Shaping a minibinder against a Gcp-like domain

A tryptophan on one of the target's helices offers a broad ring for a binder to lean against, with a phenylalanine next door. The target is a Gcp-like domain-containing protein from Candidatus Gottesmanbacteria, and the binder is a helical miniprotein of 75 residues. Every structure and outcome here is a model's prediction, plausible but untested by experiment.

Target sequence: MNCKLYFDSSDSFNIIVRLYKQDKLLVEKTKLQKFTSQALLPLINQVCQTAKIKITHISAVEFNTGPGSYTGLKVGAAIANTLGWFLKIPVNGKINIPIEPVYQ

Starting binder: MSKEDFEQALNFLEFLYEAYSDDDDDAIKKLIKMIDKNAENGSSSPLFKAIKMVIDKDSRKEVLKQIIDLIKLLL

Predicted starting complex, target first:
């Protein structure tokens, strides 16, 4: 059904990942650590696992495009855009259009 | 995009990851040029455009690793 993945990796020390179903928050996980960019995909996997939802069943992706952390935003955009193209789903409301983050 | 297009992109990304790991600047330049060309031409262009946006100048091995892992997870 309607299953939306949201994440925010714009901050250098804090990652937020949320999974919504029917516009209701199912799972939220945050991670506070150095080098948060390395933790984004693992945290997304943990959120999907906790919600018992396969990542391939996500129907939309939204993510914070910045401004913020250069590396965090780069990883976030890469993951979001890859999901959008592979699953044929909107990313920040756009389909098949790469979303470029704002770094500063 | 087809699964075959993603598998081709995965092959390029794995070669690029290895080139970064070996500090092989010449291989890195050649692989980035191949990604640029694929981003301009062909049916896999949107994926290569996204890859280019992430690794086109100050790419880090960690970014490539997560993209590689994501594509493997999706395939």
């Amino acid at each position: 059904m309607n299953c939306k993945l949201y994440f925010d990796s714009s901050d250098s020390f804090n990652i937020i990942v949320r999974l919504y179903k029917q516009d209701k928050l199912l799972v939220e996980k945050t991670k506070l650590q150095k080098f948060t960019s390395q933790a984004l995909l693992p945290l997304i996997n943990q959120v999907c696992q906790t919600a018992k939802i396969k990542i391939t069943h996500i129907s939309a992706v939204e993510f914070n495009t910045g401004p913020g952390s250069y590396t965090g935003l780069k990883v976030g955009a890469a993951i979001a855009n890859t999901l959008g193209w592979f699953l044929k789903i909107p990313v920040n409301g756009k389909i098949n259009i790469p979303i470029e983050p704002v770094y500063q | 995009m087809s699964k075959e297009d993603f598998e081709q992109a995965l092959n390029f990304l794995e070669f690029l990851y290895e080139a970064y790991s070996d500090d092989d600047d010449d291989a890195i330049k050649k692989l980035i040029k191949m990604i640029d060309k694929n981003a301009e031409n062909g049916s896999s262009s949107p994926l290569f455009k996204a890859i280019k946006m992430v690794i086109d100048k100050d790419s880090r091995k960690e970014v490539l690793k997560q993209i590689i892992d994501l594509i493997k997870l999706l395939l």

That tryptophan is Trp85. Each candidate mutates the binder of the baseline, the best design so far.

Problem. What happens with arginine in place of Asp58, leucine in place of Asp69 and valine in place of Leu73? The aspartates graze target Tyr70 and Leu41, respectively, and Leu73 meets target Ile55.

Solution. The combination is computed to be strongly unfavorable. The model cannot place the binder reliably, leaving no contacts to explain why.

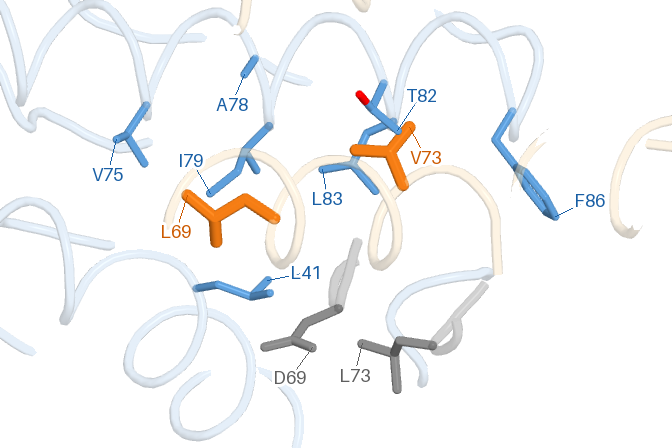
Valine in place of Leu73 and leucine in place of Asp69, overlaid on the baseline pose near target Leu41 and Ile79, with old side chains gray, new ones orange and target residues blue. Each close-up shows one of several predicted models, with close polar atoms joined by dashes; the text goes by what most predictions agree on, which may be fewer bonds.

Problem. Ala50, in the binder's third helix, rests against target Trp85. How does serine in place of Ala50 fare?

Solution. It is computed to be strongly favorable and becomes the baseline. Ser50 hydrogen-bonds to target Asn81 and touches Pro98, while binder Ala9, Ser43 and Ser44 gain contact with Trp85. A small hydroxyl paired with the asparagine's amide probably helps seat the helix.

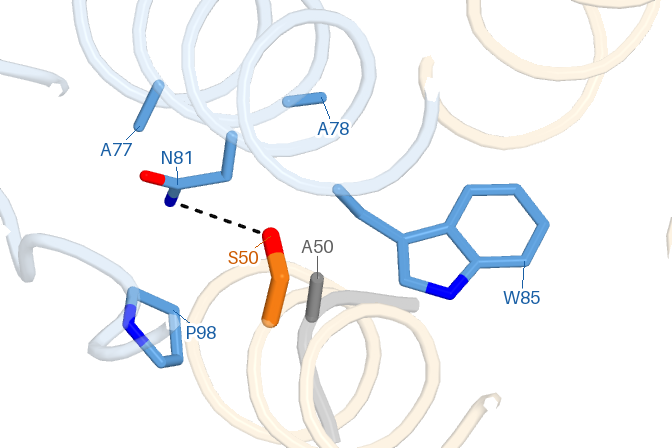
Serine in place of Ala50, near target Asn81, Trp85 and Pro98.

Problem. What about glutamine in place of Met1, the terminal residue lying against target Trp85?

Solution. This is computed to be neutral, so the baseline stays. Gln1 hydrogen-bonds to the Trp85 backbone and touches target Lys88, perhaps an even trade for methionine's nonpolar contact.

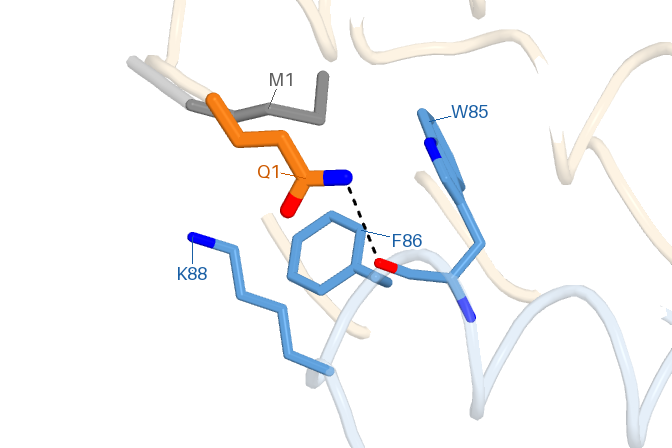
Glutamine in place of Met1, near target Trp85 and Lys88.

Problem. Ala9 touches target Trp85, Val54 touches Lys74 and Pro101, and Gln66 touches Val75 and Ile79. What follows from glutamate in place of Ala9, phenylalanine in place of Val54 and glycine in place of Gln66?

Solution. The set is computed to be very unfavorable. Phe54 reaches target Ala77, but Glu9 and Gly66 make only faint contact, and Ser50 loses its hydrogen bond. Charge beside the ring or helix-loosening glycine could be responsible.

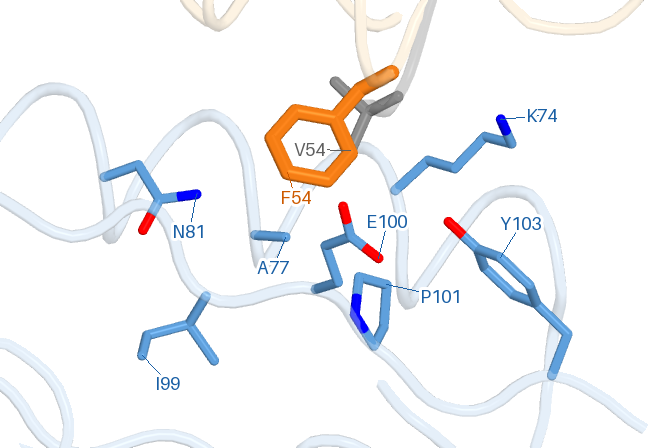
Phenylalanine in place of Val54, near target Lys74, Ala77 and Pro101.

Problem. Leu31, in the binder's second helix, has no lasting target contact. What does isoleucine in place of Leu31 do?

Solution. The mutation is computed to be highly unfavorable. Ile31 also stays off the target, yet binder Ala9, Ser43 and Ser44 release Trp85. Direct contacts cannot explain this; branching near the backbone may disturb the binder's fold.

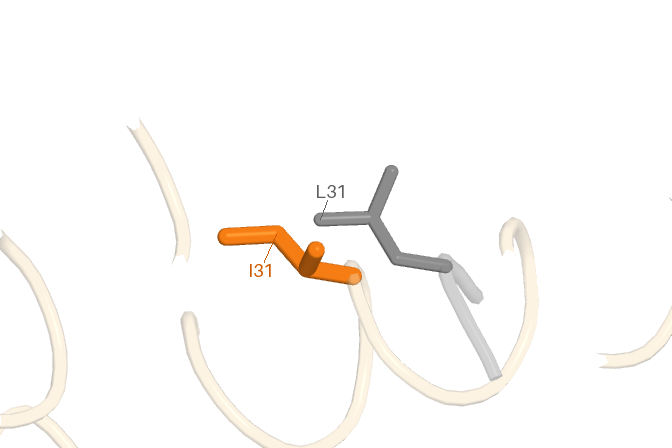
Isoleucine in place of Leu31, with no target residue close enough to draw.

Problem. Asp56, in a binder loop, hydrogen-bonds to target Tyr70 and forms a salt bridge with Lys74. How does glutamate in place of Asp56 compare?

Solution. It is computed to be sharply unfavorable. Both interactions vanish, as do several contacts with target Trp85. The charge is unchanged, so the extra carbon likely misplaces the carboxylate.

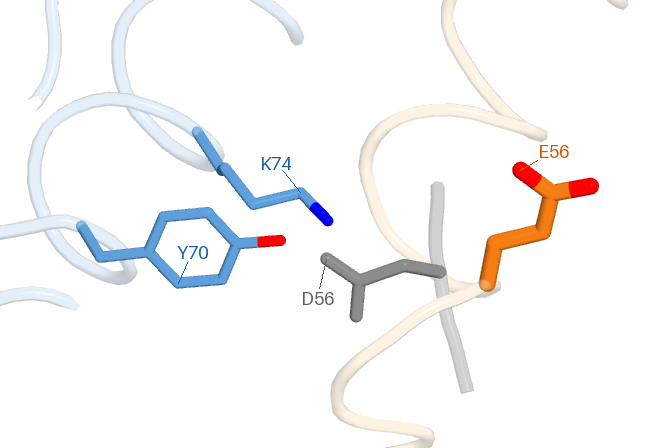
Glutamate in place of Asp56, near target Tyr70 and Lys74.

Problem. What of leucine in place of Met53, alanine in place of Val54 and isoleucine in place of Leu73? Met53 contacts target Pro98 and Glu100, Val54 contacts Lys74 and Pro101, and Leu73 contacts Ile55.

Solution. Together they are computed to be strongly unfavorable. Leu53 gains a backbone hydrogen bond to target Lys74 but leaves Pro98, Ala54 leaves Pro101, and Ile73 shifts to Leu41. Thinner coverage of the prolines may contribute.

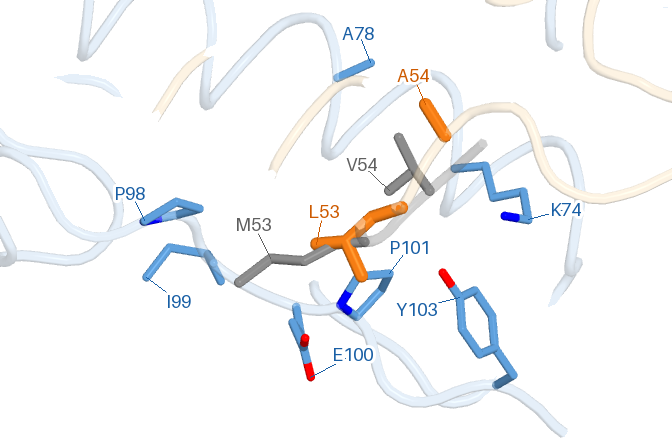
Leucine in place of Met53 and alanine in place of Val54, near target Lys74, Pro98 and Pro101.

Problem. Phe6 meets target Trp85 and Phe86, Ser44 meets Trp85, and Ile67 meets Ala78. What comes of tyrosine in place of Phe6, tryptophan in place of Ser44 and leucine in place of Ile67?

Solution. The result is computed to be unfavorable. Tyr6 hydrogen-bonds to the target's Phe86 backbone and Leu67 adds Thr82, but Trp44 only brushes Trp85 and binder Ala9 loses it. The added bulk may fit poorly there.

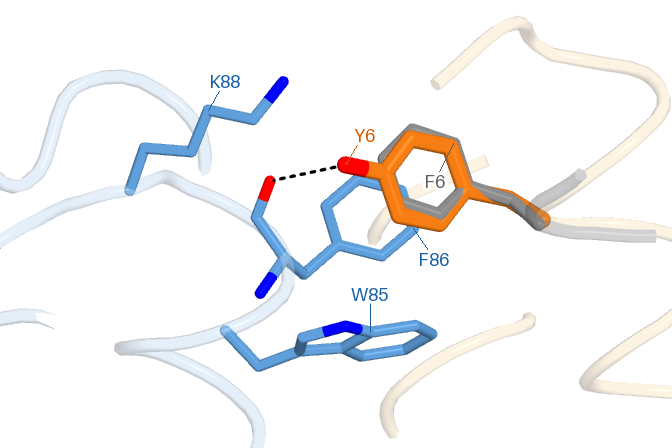
Tyrosine in place of Phe6, near target Trp85 and Phe86.

Problem. What about tyrosine in place of Val54, isoleucine in place of Gln66 and valine in place of Leu74? Val54 touches target Lys74 and Pro101, Gln66 touches Val75 and Ile79, and Leu74 touches Ile55, Leu83 and Phe86.

Solution. These are computed to be unfavorable. Ile66 adds target Ser37, and Tyr54 hydrogen-bonds to Asn81 and the backbone of Ala77 and Ala78. However, Ser50 loses its bond to Asn81 and Val74 leaves Leu83, possibly outweighing the gains.

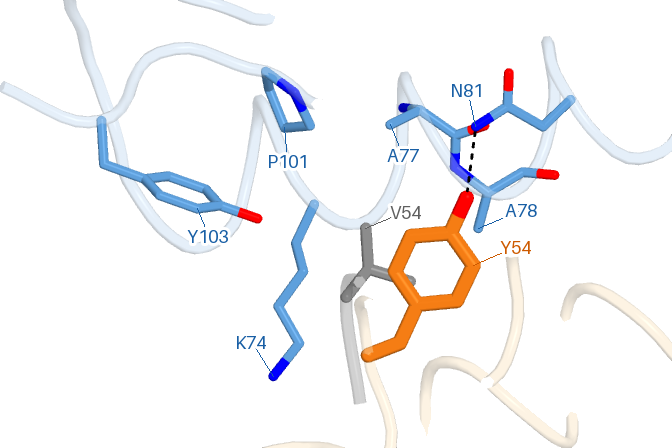
Tyrosine in place of Val54, near target Ala77, Ala78 and Asn81.

Problem. Ile67 touches target Ala78, Leu70 nestles among Leu41, Ile79, Thr82 and Leu83, and Leu75 meets Phe86. How do alanine in place of Ile67, phenylalanine in place of Leu70 and isoleucine in place of Leu75 fare?

Solution. The trio is computed to be very unfavorable, and no dependable binding arrangement emerges. Reshaping several nonpolar contacts at once may spoil the fourth helix's fit.

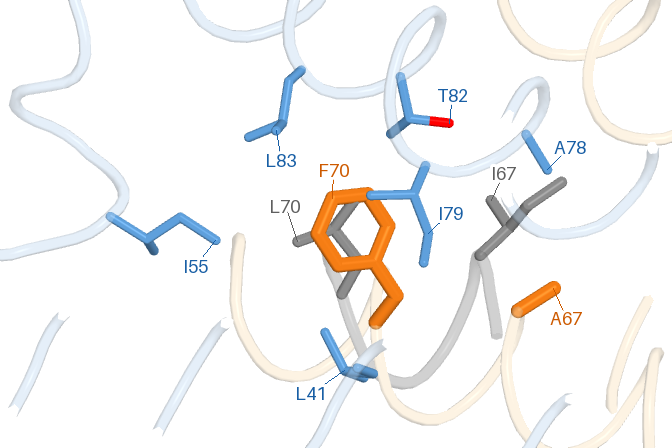
Phenylalanine in place of Leu70 and alanine in place of Ile67, near target Leu41, Ala78 and Leu83.

Problem. What results from glycine in place of Ser43, phenylalanine in place of Met53 and lysine in place of Glu62? Ser43 makes a backbone hydrogen bond to target Trp85, Met53 covers Pro98 and Glu100, and Glu62 skims Ser37 and Thr71.

Solution. The change is computed to be highly unfavorable. Phe53 keeps methionine's partners and Lys62 remains peripheral, but Gly43 disengages and Ser50 loses its hydrogen bond. A floppier loop is one possible cause.

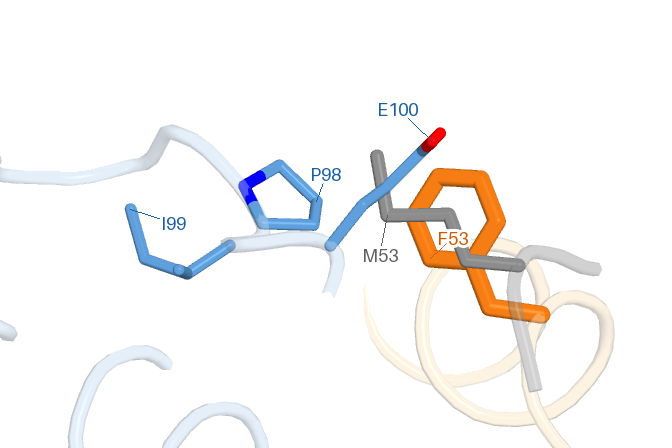
Phenylalanine in place of Met53, near target Pro98 and Glu100.

Problem. Lys49 grazes target Pro98, Asp69 grazes Leu41, and Leu70 sits among Leu41, Ile79, Thr82 and Leu83. What happens with phenylalanine in place of Lys49, glycine in place of Asp69 and isoleucine in place of Leu70?

Solution. This too is computed to be strongly unfavorable. Phe49 gains target Pro98 and Glu100, but Ile70 loses Ile79 and several Trp85 contacts disappear. Glycine and isoleucine may both suit this helix poorly.

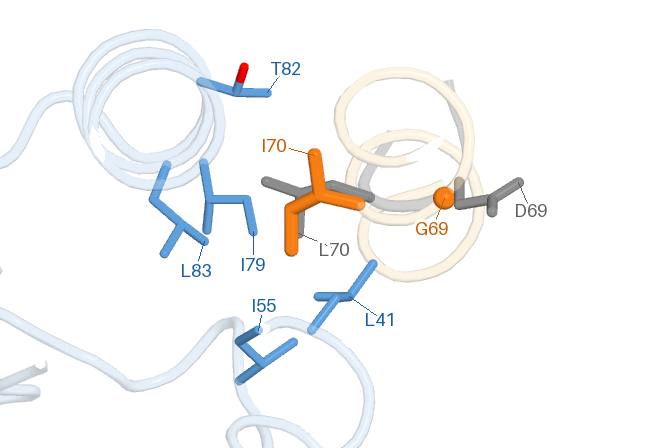
Isoleucine in place of Leu70 and glycine in place of Asp69, near target Leu41 and Ile79.

Problem. Leu73 leans on target Ile55. What does tyrosine in place of Leu73 bring?

Solution. The effect is computed to be neutral, and the baseline stands. Tyr73 keeps Ile55 and adds target Asn45, suggesting spare room at this edge.

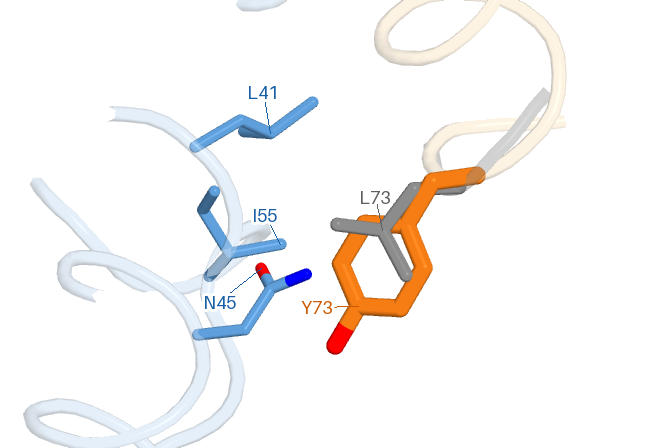
Tyrosine in place of Leu73, near target Asn45 and Ile55.

Problem. How about valine in place of Leu47, which spans target Thr82 and Trp85?

Solution. That single mutation is computed to be sharply unfavorable. Val47 hardly reaches Trp85, binder Ser43 and Ser44 release it, and Ser50 loses its hydrogen bond. Leucine's length apparently supports the surrounding contacts.

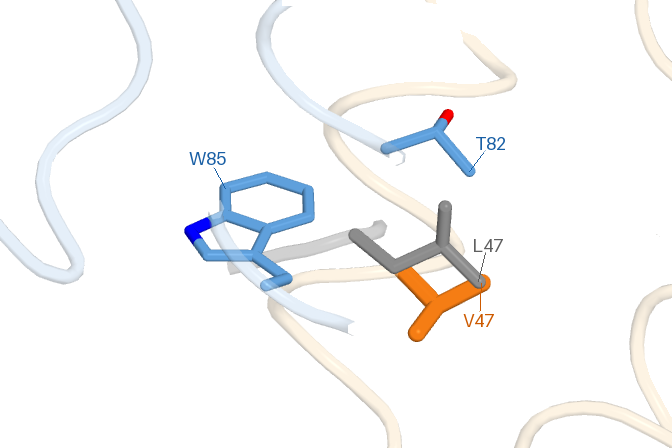
Valine in place of Leu47, near target Thr82 and Trp85.

Problem. Pro46 touches target Trp85 and Asn96, Val54 touches Lys74 and Pro101, and Glu62 skims Ser37 and Thr71. What follows from leucine in place of Pro46, leucine in place of Val54 and aspartate in place of Glu62?

Solution. The set is computed to be favorable and becomes the baseline. Leu46 adds target Ile97 and Pro98, Leu54 adds Ala77, Ala78 and a backbone hydrogen bond to Lys74, and Asp62 hydrogen-bonds to Ser37. Fuller nonpolar packing and the polar bonds could all contribute.

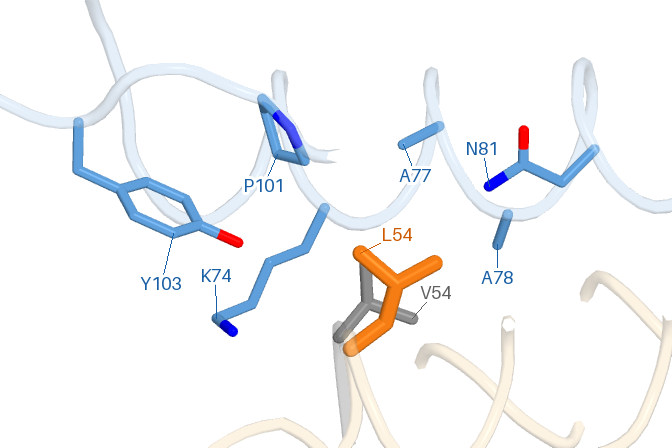
Leucine in place of Val54, near target Lys74, Ala77 and Ala78.

Problem. What of glutamine in place of Met1, alanine in place of Phe6 and isoleucine in place of Leu73? Met1 touches target Trp85, Phe6 touches Trp85 and Phe86, and Leu73 touches Ile55.

Solution. Together they are computed to be favorable, giving a new baseline. Gln1 hydrogen-bonds to the backbone of target Trp85 and Phe86, Ala6 retains Phe86, and Ile73 moves to Leu41. Glutamine alone was neutral earlier, so the smaller alanine may let it settle, though no mutation can be credited individually.

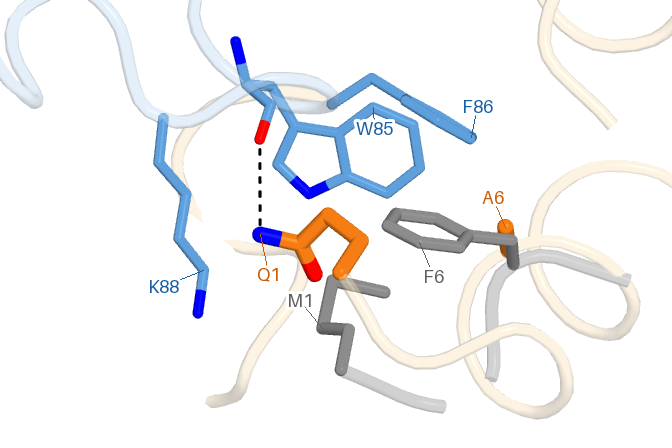
Glutamine in place of Met1 and alanine in place of Phe6, near target Trp85 and Phe86.

Problem. Asp56 pairs with target Tyr70 and Lys74, Leu70 contacts Leu41, Ile79, Thr82 and Leu83, and Leu74 contacts Leu83 and Phe86. How do serine in place of Asp56, glutamine in place of Leu70 and isoleucine in place of Leu74 fare?

Solution. They are computed to be very unfavorable, with no trustworthy placement of the binder. Removing the salt bridge's charge and putting an amide on a greasy patch are both plausible causes.

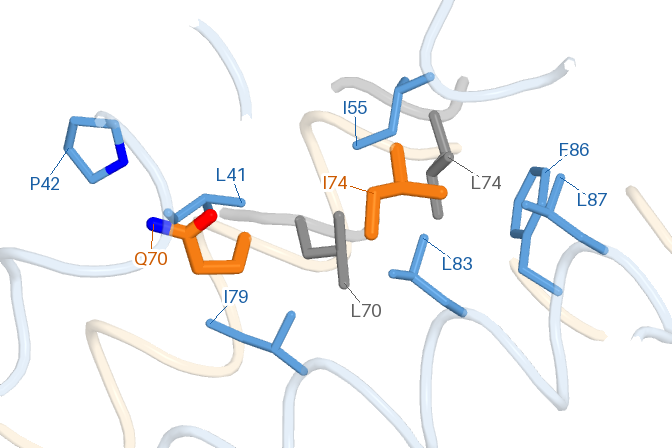
Glutamine in place of Leu70 and isoleucine in place of Leu74, overlaid on the baseline pose near target Leu41, Leu83 and Phe86.

The best design carries Gln1, Ala6, Leu46, Ser50, Leu54, Asp62 and Ile73, and is computed to be far more favorable than the start, with a confidently modelled interface.

Final binder: QSKEDAEQALNFLEFLYEAYSDDDDDAIKKLIKMIDKNAENGSSSLLFKSIKMLIDKDSRKDVLKQIIDLIKILL

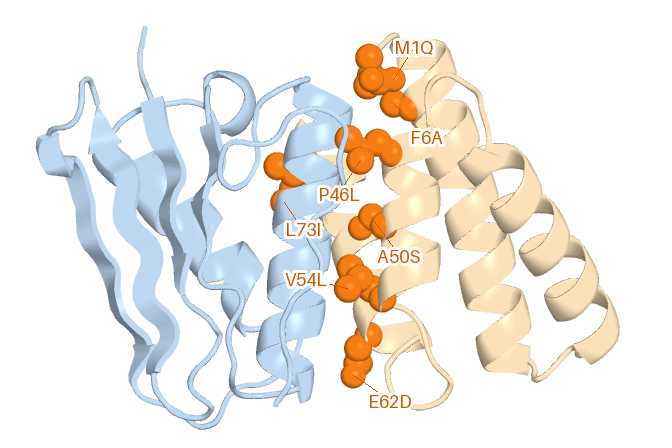
The whole complex, with the target pale blue, the binder pale orange and side chains differing from the start as orange spheres.

The predictions favor a binder that surrounds target Trp85, using a full-length leucine at 47 and small residues at 9, 43 and 44. They favor serine at binder position 50 for target Asn81, and aspartate at 56 for Tyr70 and Lys74. With evidence only from combined mutations, they also favor leucines at 46 and 54 and methionine at 53 along the target's proline-bearing loop, leucines at 70 and 74 on the nonpolar patch around Leu83, aspartate at 62 for Ser37, and glutamine at 1 paired with alanine at 6.

Binder position 73 appears more tolerant. The predictions argue against shortening binder Leu47, lengthening Asp56 or putting isoleucine at 31, away from the interface, and more tentatively against rings at 54 and glycine in the fourth helix.